Researcher: The surface this minibinder covers runs along the helices and a connecting loop of a PE domain-containing protein from Saccharothrix.

The target sequence is: MSDIQLTIDDLHGMLDSHRSLHDDLTETNEQSRLLAQVRPPMPDPATTSFVTAACQAGRAYLDSVETTRQELQTRIAELRASIEQYRKTEQATTDTFKG

The starting binder, 94 residues long, is: DNYIERQVKLLVKLMDKAIKQFEKMIEIGLSAKVIEDRMDHLENFLDVIYEILKEIAEKSGSEKDKKNLEYFEERLKEFKEEVKKLREIIKALQ

Folding the sequences together gives this model.
């Protein structure tokens, strides 16, 4: 019931949460790339077919992480714009009272 | 130096991180499609990796490989149960 009363602190908290997750996903991309490079020590015909499937599955996972990062980047830009709009409104109010 | 041991350590870290990331994604309100697509891809990747590690452990006959595989299997089951709980939360929020 307070969804229409977002404070500047609320907006900064949301921004911080989104940036934290974005940074975590950047690290996950690096770790997932290493795991997707499947290199078993004894290649044989059965293991080779599994390696192909694992690399494909790993790439699909990496793509899904990147999609999440892109959504976060969009949300972060929206939050920054909301914070800027809030600050402009606060400055305009302050200028009126000081004038 | 043990291939299975190294992979399991990295995979367990990935699973632990992923759960925390899924929780945060739900908390900040990312779309159900984005969250569940990522869950689907990760679970599929982990399933395929498990089959490779199982094949390697069976061919090596090593007790160390067998123990590492059993550990990964247990952690994977726990991960899937946690993902199941998160999917139920996502469904309830829709």
């Amino acid at each position: 019931m307070s969804d229409i009363q977002l404070t500047i602190d609320d907006l900064h908290g949301m921004l911080d949460s989104h940036r934290s997750l974005h940074d975590d996903l950047t690290e996950t991309n690096e770790q997932s790339r290493l795991l997707a490079q499947v290199r078993p020590p004894m290649p044989d015909p059965a293991t080779t077919s599994f390696v192909t499937a694992a690399c494909q599955a790993g790439r699909a996972y990496l793509d899904s992480v990147e999609t999440t990062r892109q959504e976060l980047q969009t949300r972060i830009a929206e939050l920054r714009a909301s914070i800027e709009q809030y600050r402009k409104t606060e400055q305009a109010t302050t200028d009126t009272f000081k004038g | 130096d043990n291939y299975i041991e190294r992979q399991v350590k990295l995979l367990v870290k990935l699973m632990d991180k992923a759960i925390k990331q899924f929780e945060k994604m739900i908390e900040i309100g990312l779309s159900a499609k984005v969250i569940e697509d990522r869950m689907d891809h990760l679970e599929n990747f982990l399933d395929v990796i498990y089959e490779i590690l199982k094949e390697i452990a069976e061919k090596s006959g090593s007790e160390k490989d067998k123990k590492n595989l059993e550990y990964f299997e247990e952690r994977l089951k726990e991960f899937k149960e946690e993902v199941k709980k998160l999917r139920e939360i996502i469904k309830a929020l829709q």

How do they meet?

Modeller: The binder lays its first two helices across that surface, from target Pro40 at one end to target Arg75 at the other. All the complexes are modelled, so structures and binding outcomes alike are predictions rather than measurements. Each step edits the baseline, meaning the best binder so far.

Researcher: What do S31P and E51A do?

Modeller: Together they are predicted to be neutral, so neither is kept. In the binder's loop, Pro31 rests against target Glu71, which serine only grazes. On helix 2, position 51 has marginal contact with target Phe50 as either glutamate or alanine.

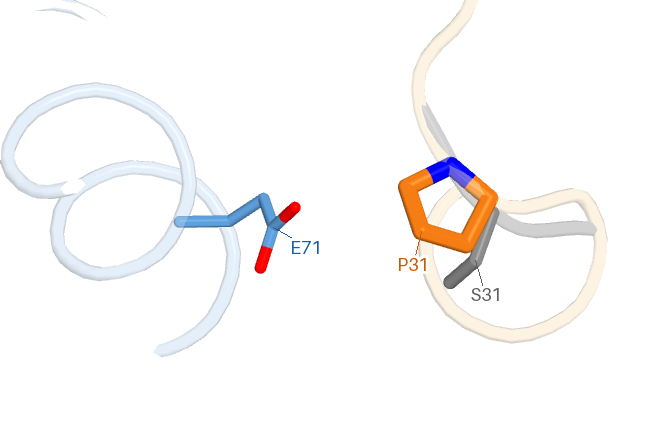
S31P is shown beside target Glu71, with the old side chain gray, the new one orange and the target blue. Here and below, any dashes link polar atoms that lie close in one sampled model; some don't hold up in repeat predictions, and the text doesn't count them.

Researcher: And R38H, on helix 2?

Modeller: The modelled interface improves, and this becomes the baseline. Binder Arg38 hydrogen-bonds to target Tyr61 and lies against Ser64 and Val65. Histidine packs against these residues and hydrogen-bonds to target Thr68. Elsewhere, binder Ser31 and His41 gain hydrogen bonds to target Glu71 and Ser64, respectively. The compact ring may suit this uncharged patch better than a long, charged side chain.

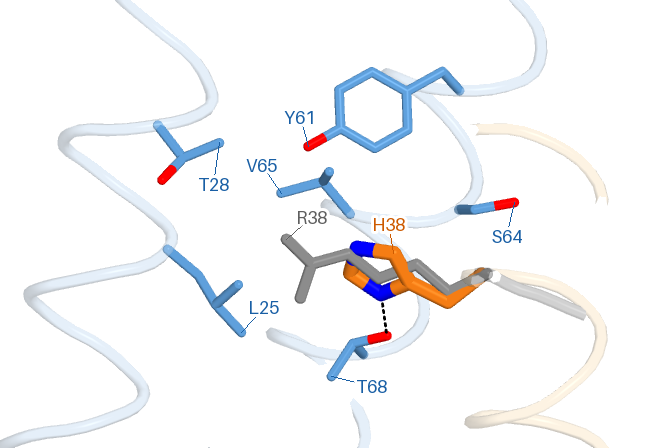
R38H is shown with target Tyr61, Ser64, Val65 and Thr68.

Researcher: What about A18M, on helix 1?

Modeller: Predicted binding is unchanged, and alanine stays. Methionine reaches target Thr28, where alanine has no steady contact. Binder Lys24 gains a salt bridge to target Asp24, but binder Lys17 loses its bridges to Asp24 and Glu27, so gains and losses may cancel.

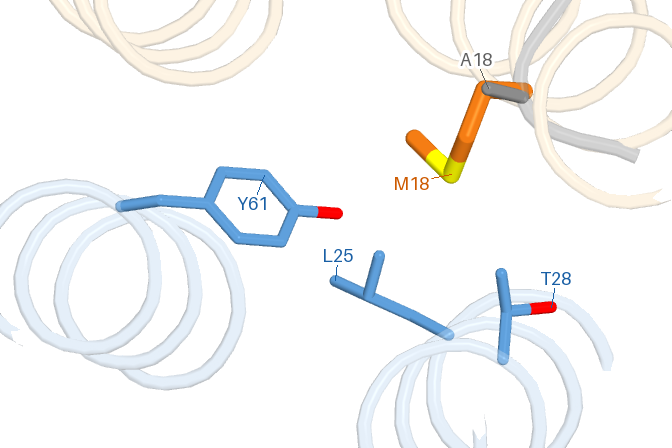
A18M appears with target Leu25, Thr28 and Tyr61.

Researcher: How does F45M fare?

Modeller: It ranks about the same and is set aside. From the middle of helix 2, binder Phe45 covers target Leu35, Ala36, Ala57, Gly58 and Tyr61. Methionine loses Leu35 and Ala36, but apparently supplies enough nonpolar surface for the rest.

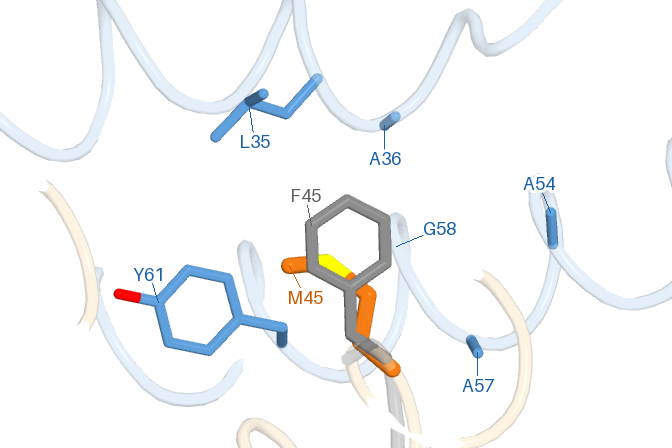
F45M is drawn among target Leu35, Ala36, Ala57, Gly58 and Tyr61.

Researcher: What happens with Q21R and L30A?

Modeller: The modelled interface deteriorates sharply, and both are dropped. On helix 1, binder Gln21 hydrogen-bonds to target Asp24 and Thr28, while arginine forms a salt bridge with Asp24 and hydrogen bonds to Thr28 and Tyr61. In the loop, binder Leu30 nestles against target Glu71, Leu72 and Arg75, whereas alanine scarcely reaches Arg75. That lost packing is a plausible cause, though neither edit is tested alone.

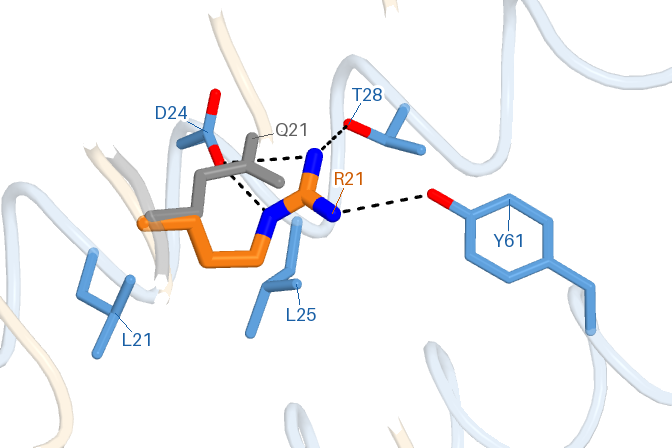
Q21R is shown with target Leu21, Asp24, Leu25, Thr28 and Tyr61.

Researcher: And L30M with E51R?

Modeller: The pair is predicted to be neutral, so the baseline holds. Binder Met30 keeps target Glu71 and Leu72 and trades Arg75 for Thr68, suggesting that another large nonpolar residue can serve here. Binder Arg51 loses glutamate's contact with target Phe50.

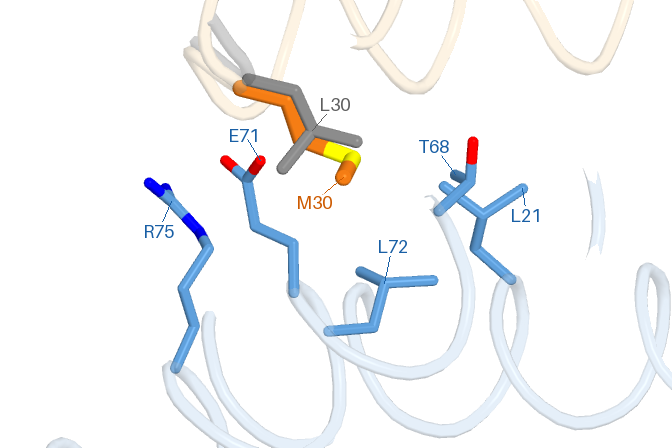
L30M appears with target Thr68, Glu71, Leu72 and Arg75.

Researcher: What do H38Q and F45W give?

Modeller: Predicted binding stays level, and neither carries forward. Binder Gln38 reproduces histidine's contacts, including the hydrogen bond to target Thr68. Binder Trp45 covers phenylalanine's patch and adds a hydrogen bond to the backbone of target Ala54. Bonds from binder Ser31 and His41 disappear, perhaps offsetting that gain.

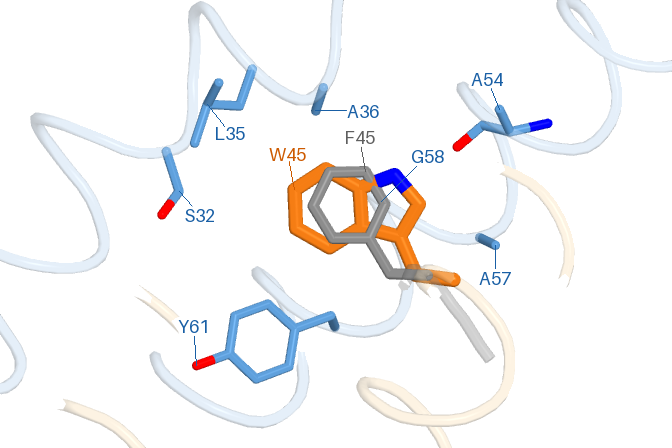
F45W is drawn among target Leu35, Ala36, Ala54, Ala57, Gly58 and Tyr61.

Researcher: How about L10F and L14R, on helix 1?

Modeller: They rank alongside the baseline, which stays. Binder Phe10 leans on target Leu35 just as leucine does. Binder Arg14 retains the contact with target Tyr61 and adds a hydrogen bond to Thr28, without a net gain for the pair.

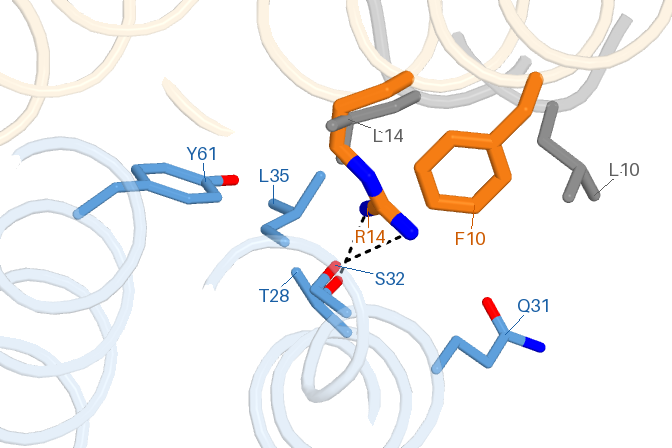
L14R and L10F are shown with target Thr28, Leu35 and Tyr61.

Researcher: And H41K with I52V, on helix 2?

Modeller: Predicted binding is improved, and both join the baseline. Binder Lys41 lies across target Ala60, Tyr61 and Ser64 like histidine, but without the hydrogen bond to Ser64. The smaller binder Val52 keeps target Phe50 and exchanges Val38 for Val51. The helix may sit more comfortably, but the contacts don't clearly explain the gain, and neither edit can take sole credit.

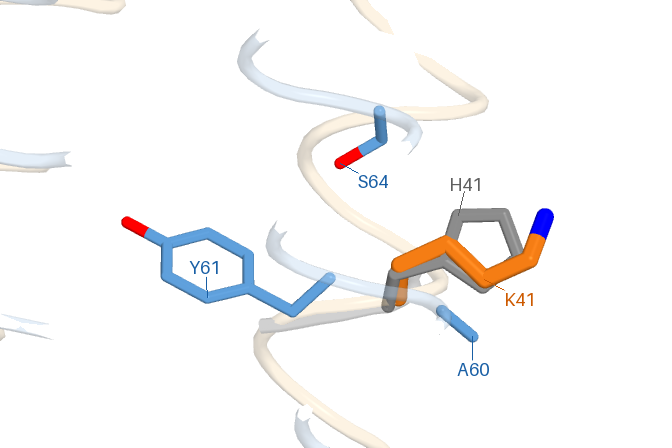
H41K appears with target Ala60, Tyr61 and Ser64.

Researcher: What comes of Q7K and L14K?

Modeller: They are predicted to be deleterious and are discarded. On helix 1, binder Gln7 only brushes target Leu35, while lysine hydrogen-bonds to the backbone of Leu34, Leu35 and Gln37. Binder position 14 switches from target Tyr61 to Leu35, and binder Tyr3 loses target Pro40 and Pro41. The new bonds may not repay the lost packing.

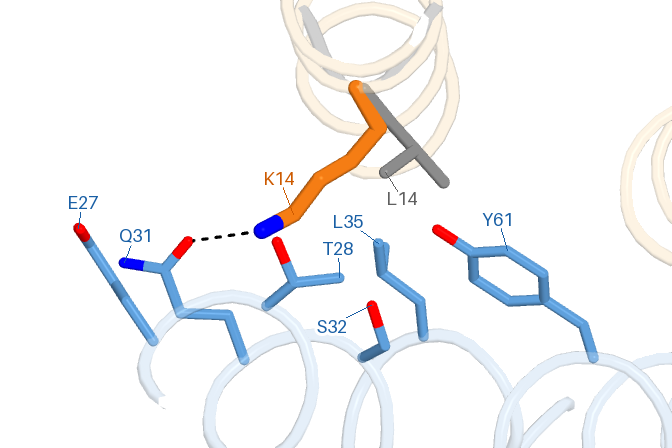
L14K is shown with target Thr28, Leu35 and Tyr61.

Researcher: What does F45D do?

Modeller: It ranks far worse, so phenylalanine stays. Of the ring's target partners, aspartate retains only Ala57. The binder shifts, and its Lys17 and Gln21 lose their bonds to target Asp24. Since methionine and tryptophan are tolerated, the likely problem is putting a short, charged side chain on a nonpolar patch, where little compensates for the water it sheds.

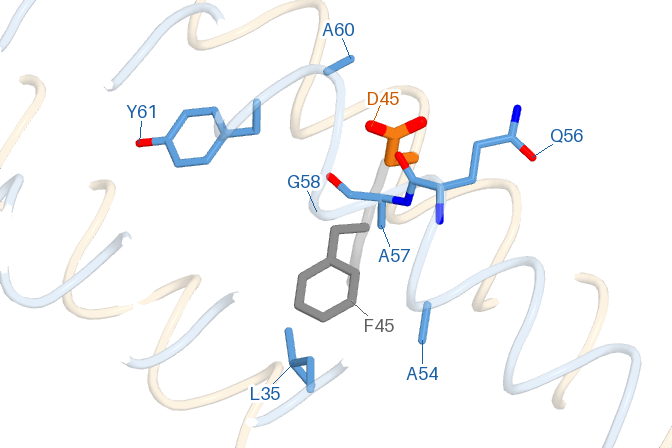
F45D is drawn among target Leu35, Ala57, Gly58 and Tyr61.

Researcher: And I49L?

Modeller: That edit is predicted to be neutral and isn't retained. On helix 2, binder Ile49 sits against target Val38, while leucine just skims Val38 and Ala54. A snug fit there seems dispensable.

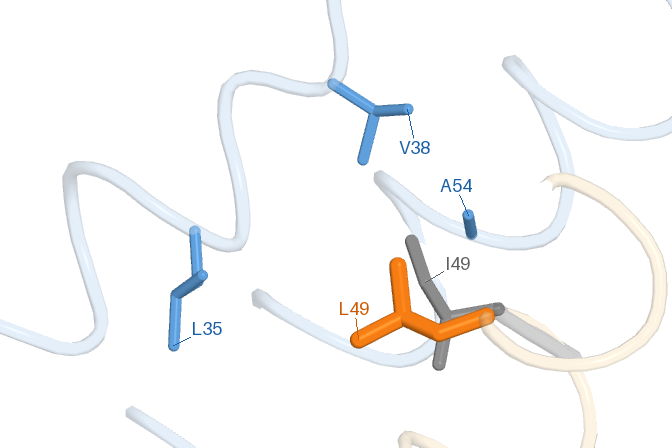
I49L appears with target Leu35, Val38 and Ala54.

Researcher: How do K17Y and E55S fare?

Modeller: Predicted binding is reduced, and the baseline stands. Binder Tyr17 gives up lysine's salt bridges to target Asp24 and Glu27. On helix 2, binder Ser55 removes a negative charge near target Asp44 and hydrogen-bonds to Thr47, but loses contact with Phe50. Either edit could be responsible. The same bridges vanish in the neutral A18M step, so their loss may not be the whole explanation.

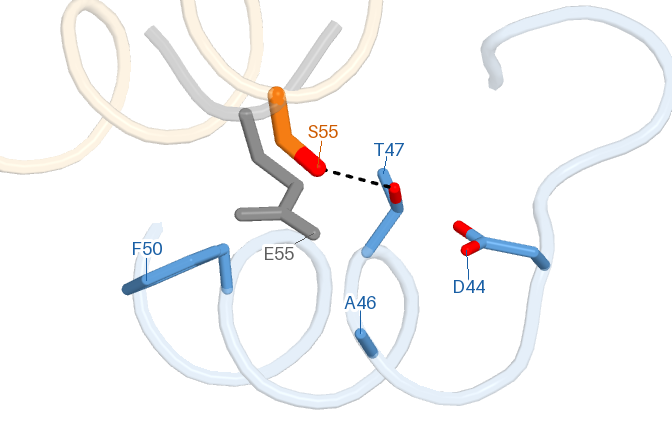
E55S is shown with target Asp44, Ala46, Thr47 and Phe50.

Researcher: What about L10A?

Modeller: The ranking hardly moves, and leucine remains. Even alanine reaches target Leu35 from binder position 10. Together with the earlier phenylalanine, this suggests that size matters little there.

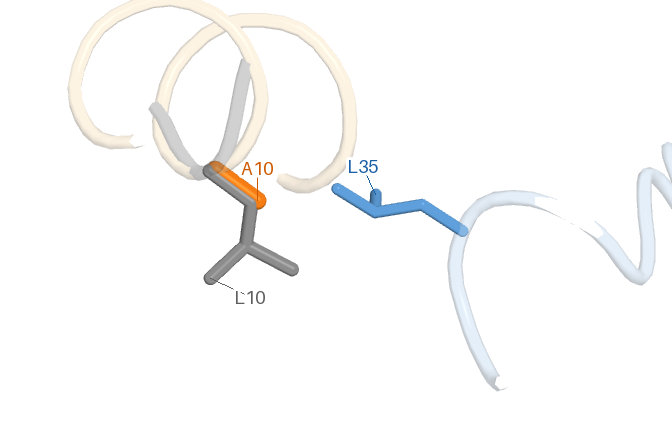
L10A is drawn beside target Leu35.

Researcher: And Q7R with L11Y?

Modeller: The modelled interface is no better or worse, so neither is adopted. Binder Arg7 and Tyr11 both press against target Leu35 and hydrogen-bond to its backbone, where glutamine only grazes it and leucine simply packs. Such bonds may merely replace those made with water.

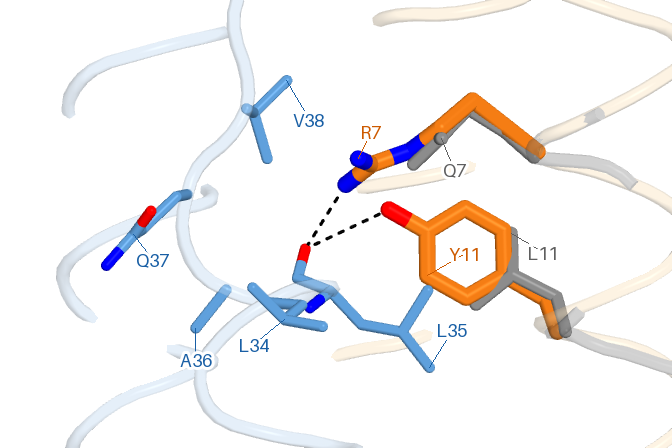
Q7R and L11Y appear with the target stretch from Leu34 to Val38.

Researcher: What does I56V change?

Modeller: Predicted binding is about the same, and isoleucine stays. Late in helix 2, binder Ile56 rests on target Pro40, which the shorter valine hardly reaches. Binder Val52 picks up target Val38, possibly compensating.

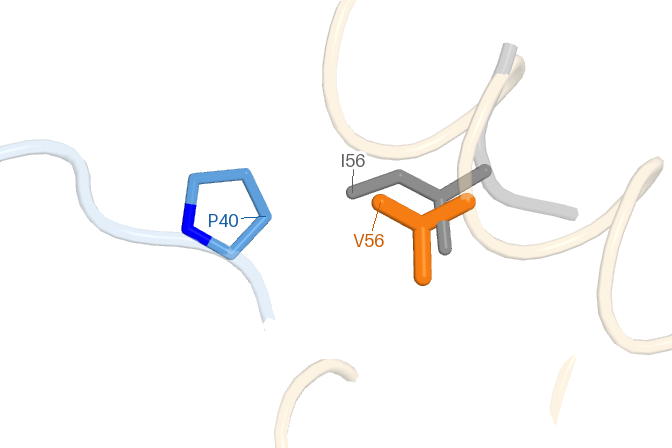
I56V is shown beside target Pro40.

Researcher: And Y3W with L30M?

Modeller: This step is predicted to be neutral, leaving the baseline intact. Near the start of helix 1, binder Trp3 keeps tyrosine's contacts with target Arg39, Pro40 and Pro41 and adds Val38. Binder Met30 again trades target Arg75 for Thr68. Both swaps preserve the kind of side chain, which may explain the tolerance.

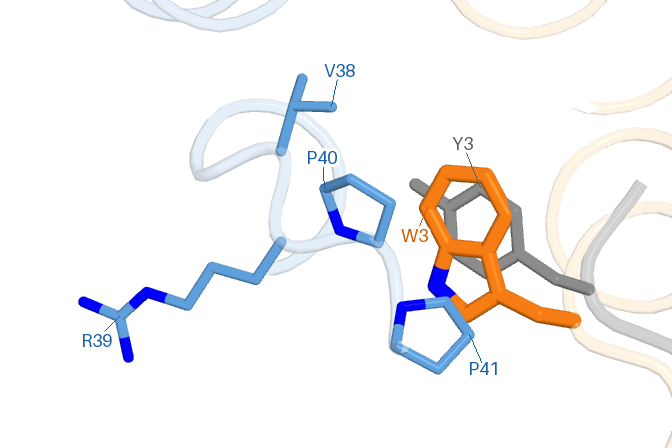
Y3W is drawn with target Val38, Arg39, Pro40 and Pro41.

Researcher: Which design is best overall?

Modeller: The one carrying R38H, H41K and I52V. It ranks far better than the start, and its interface is predicted with confidence.

Its sequence is: DNYIERQVKLLVKLMDKAIKQFEKMIEIGLSAKVIEDHMDKLENFLDVIYEVLKEIAEKSGSEKDKKNLEYFEERLKEFKEEVKKLREIIKALQ

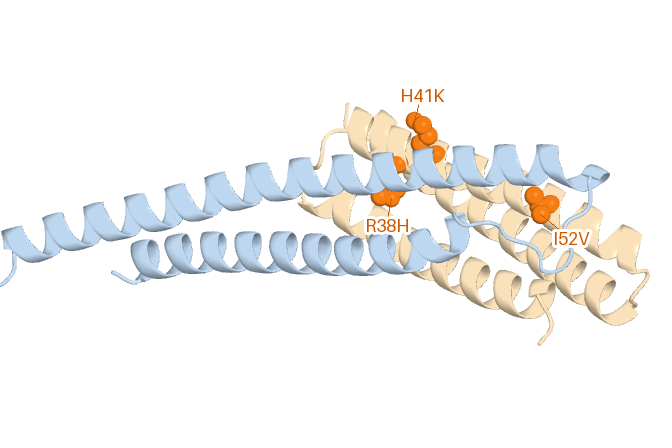
The whole final complex is shown with the target pale blue, the binder pale orange and the side chains that differ from the start as orange spheres.

Researcher: So what does this target want from a binder?

Modeller: The predictions favor a large nonpolar side chain at binder position 45, over target Ala57, Gly58 and Tyr61. At binder position 38 they favor histidine over arginine, with a hydrogen bond to target Thr68 that glutamine can also make. Binder Lys41 and Val52 are favored as a pair.

With less certainty, they favor leucine or methionine at binder position 30 against target Leu72, and an aromatic residue at binder position 3 against the target's loop prolines. The best design also keeps binder Lys17 and Gln21 as polar partners for target Asp24, and binder Glu55 against target Phe50.

They argue most directly against aspartate at binder position 45, and also against Q21R with L30A, Q7K with L14K, and K17Y with E55S. Each of those pairs gains hydrogen bonds while giving up existing packing, so the predictions favor preserving that packing before adding polar contacts.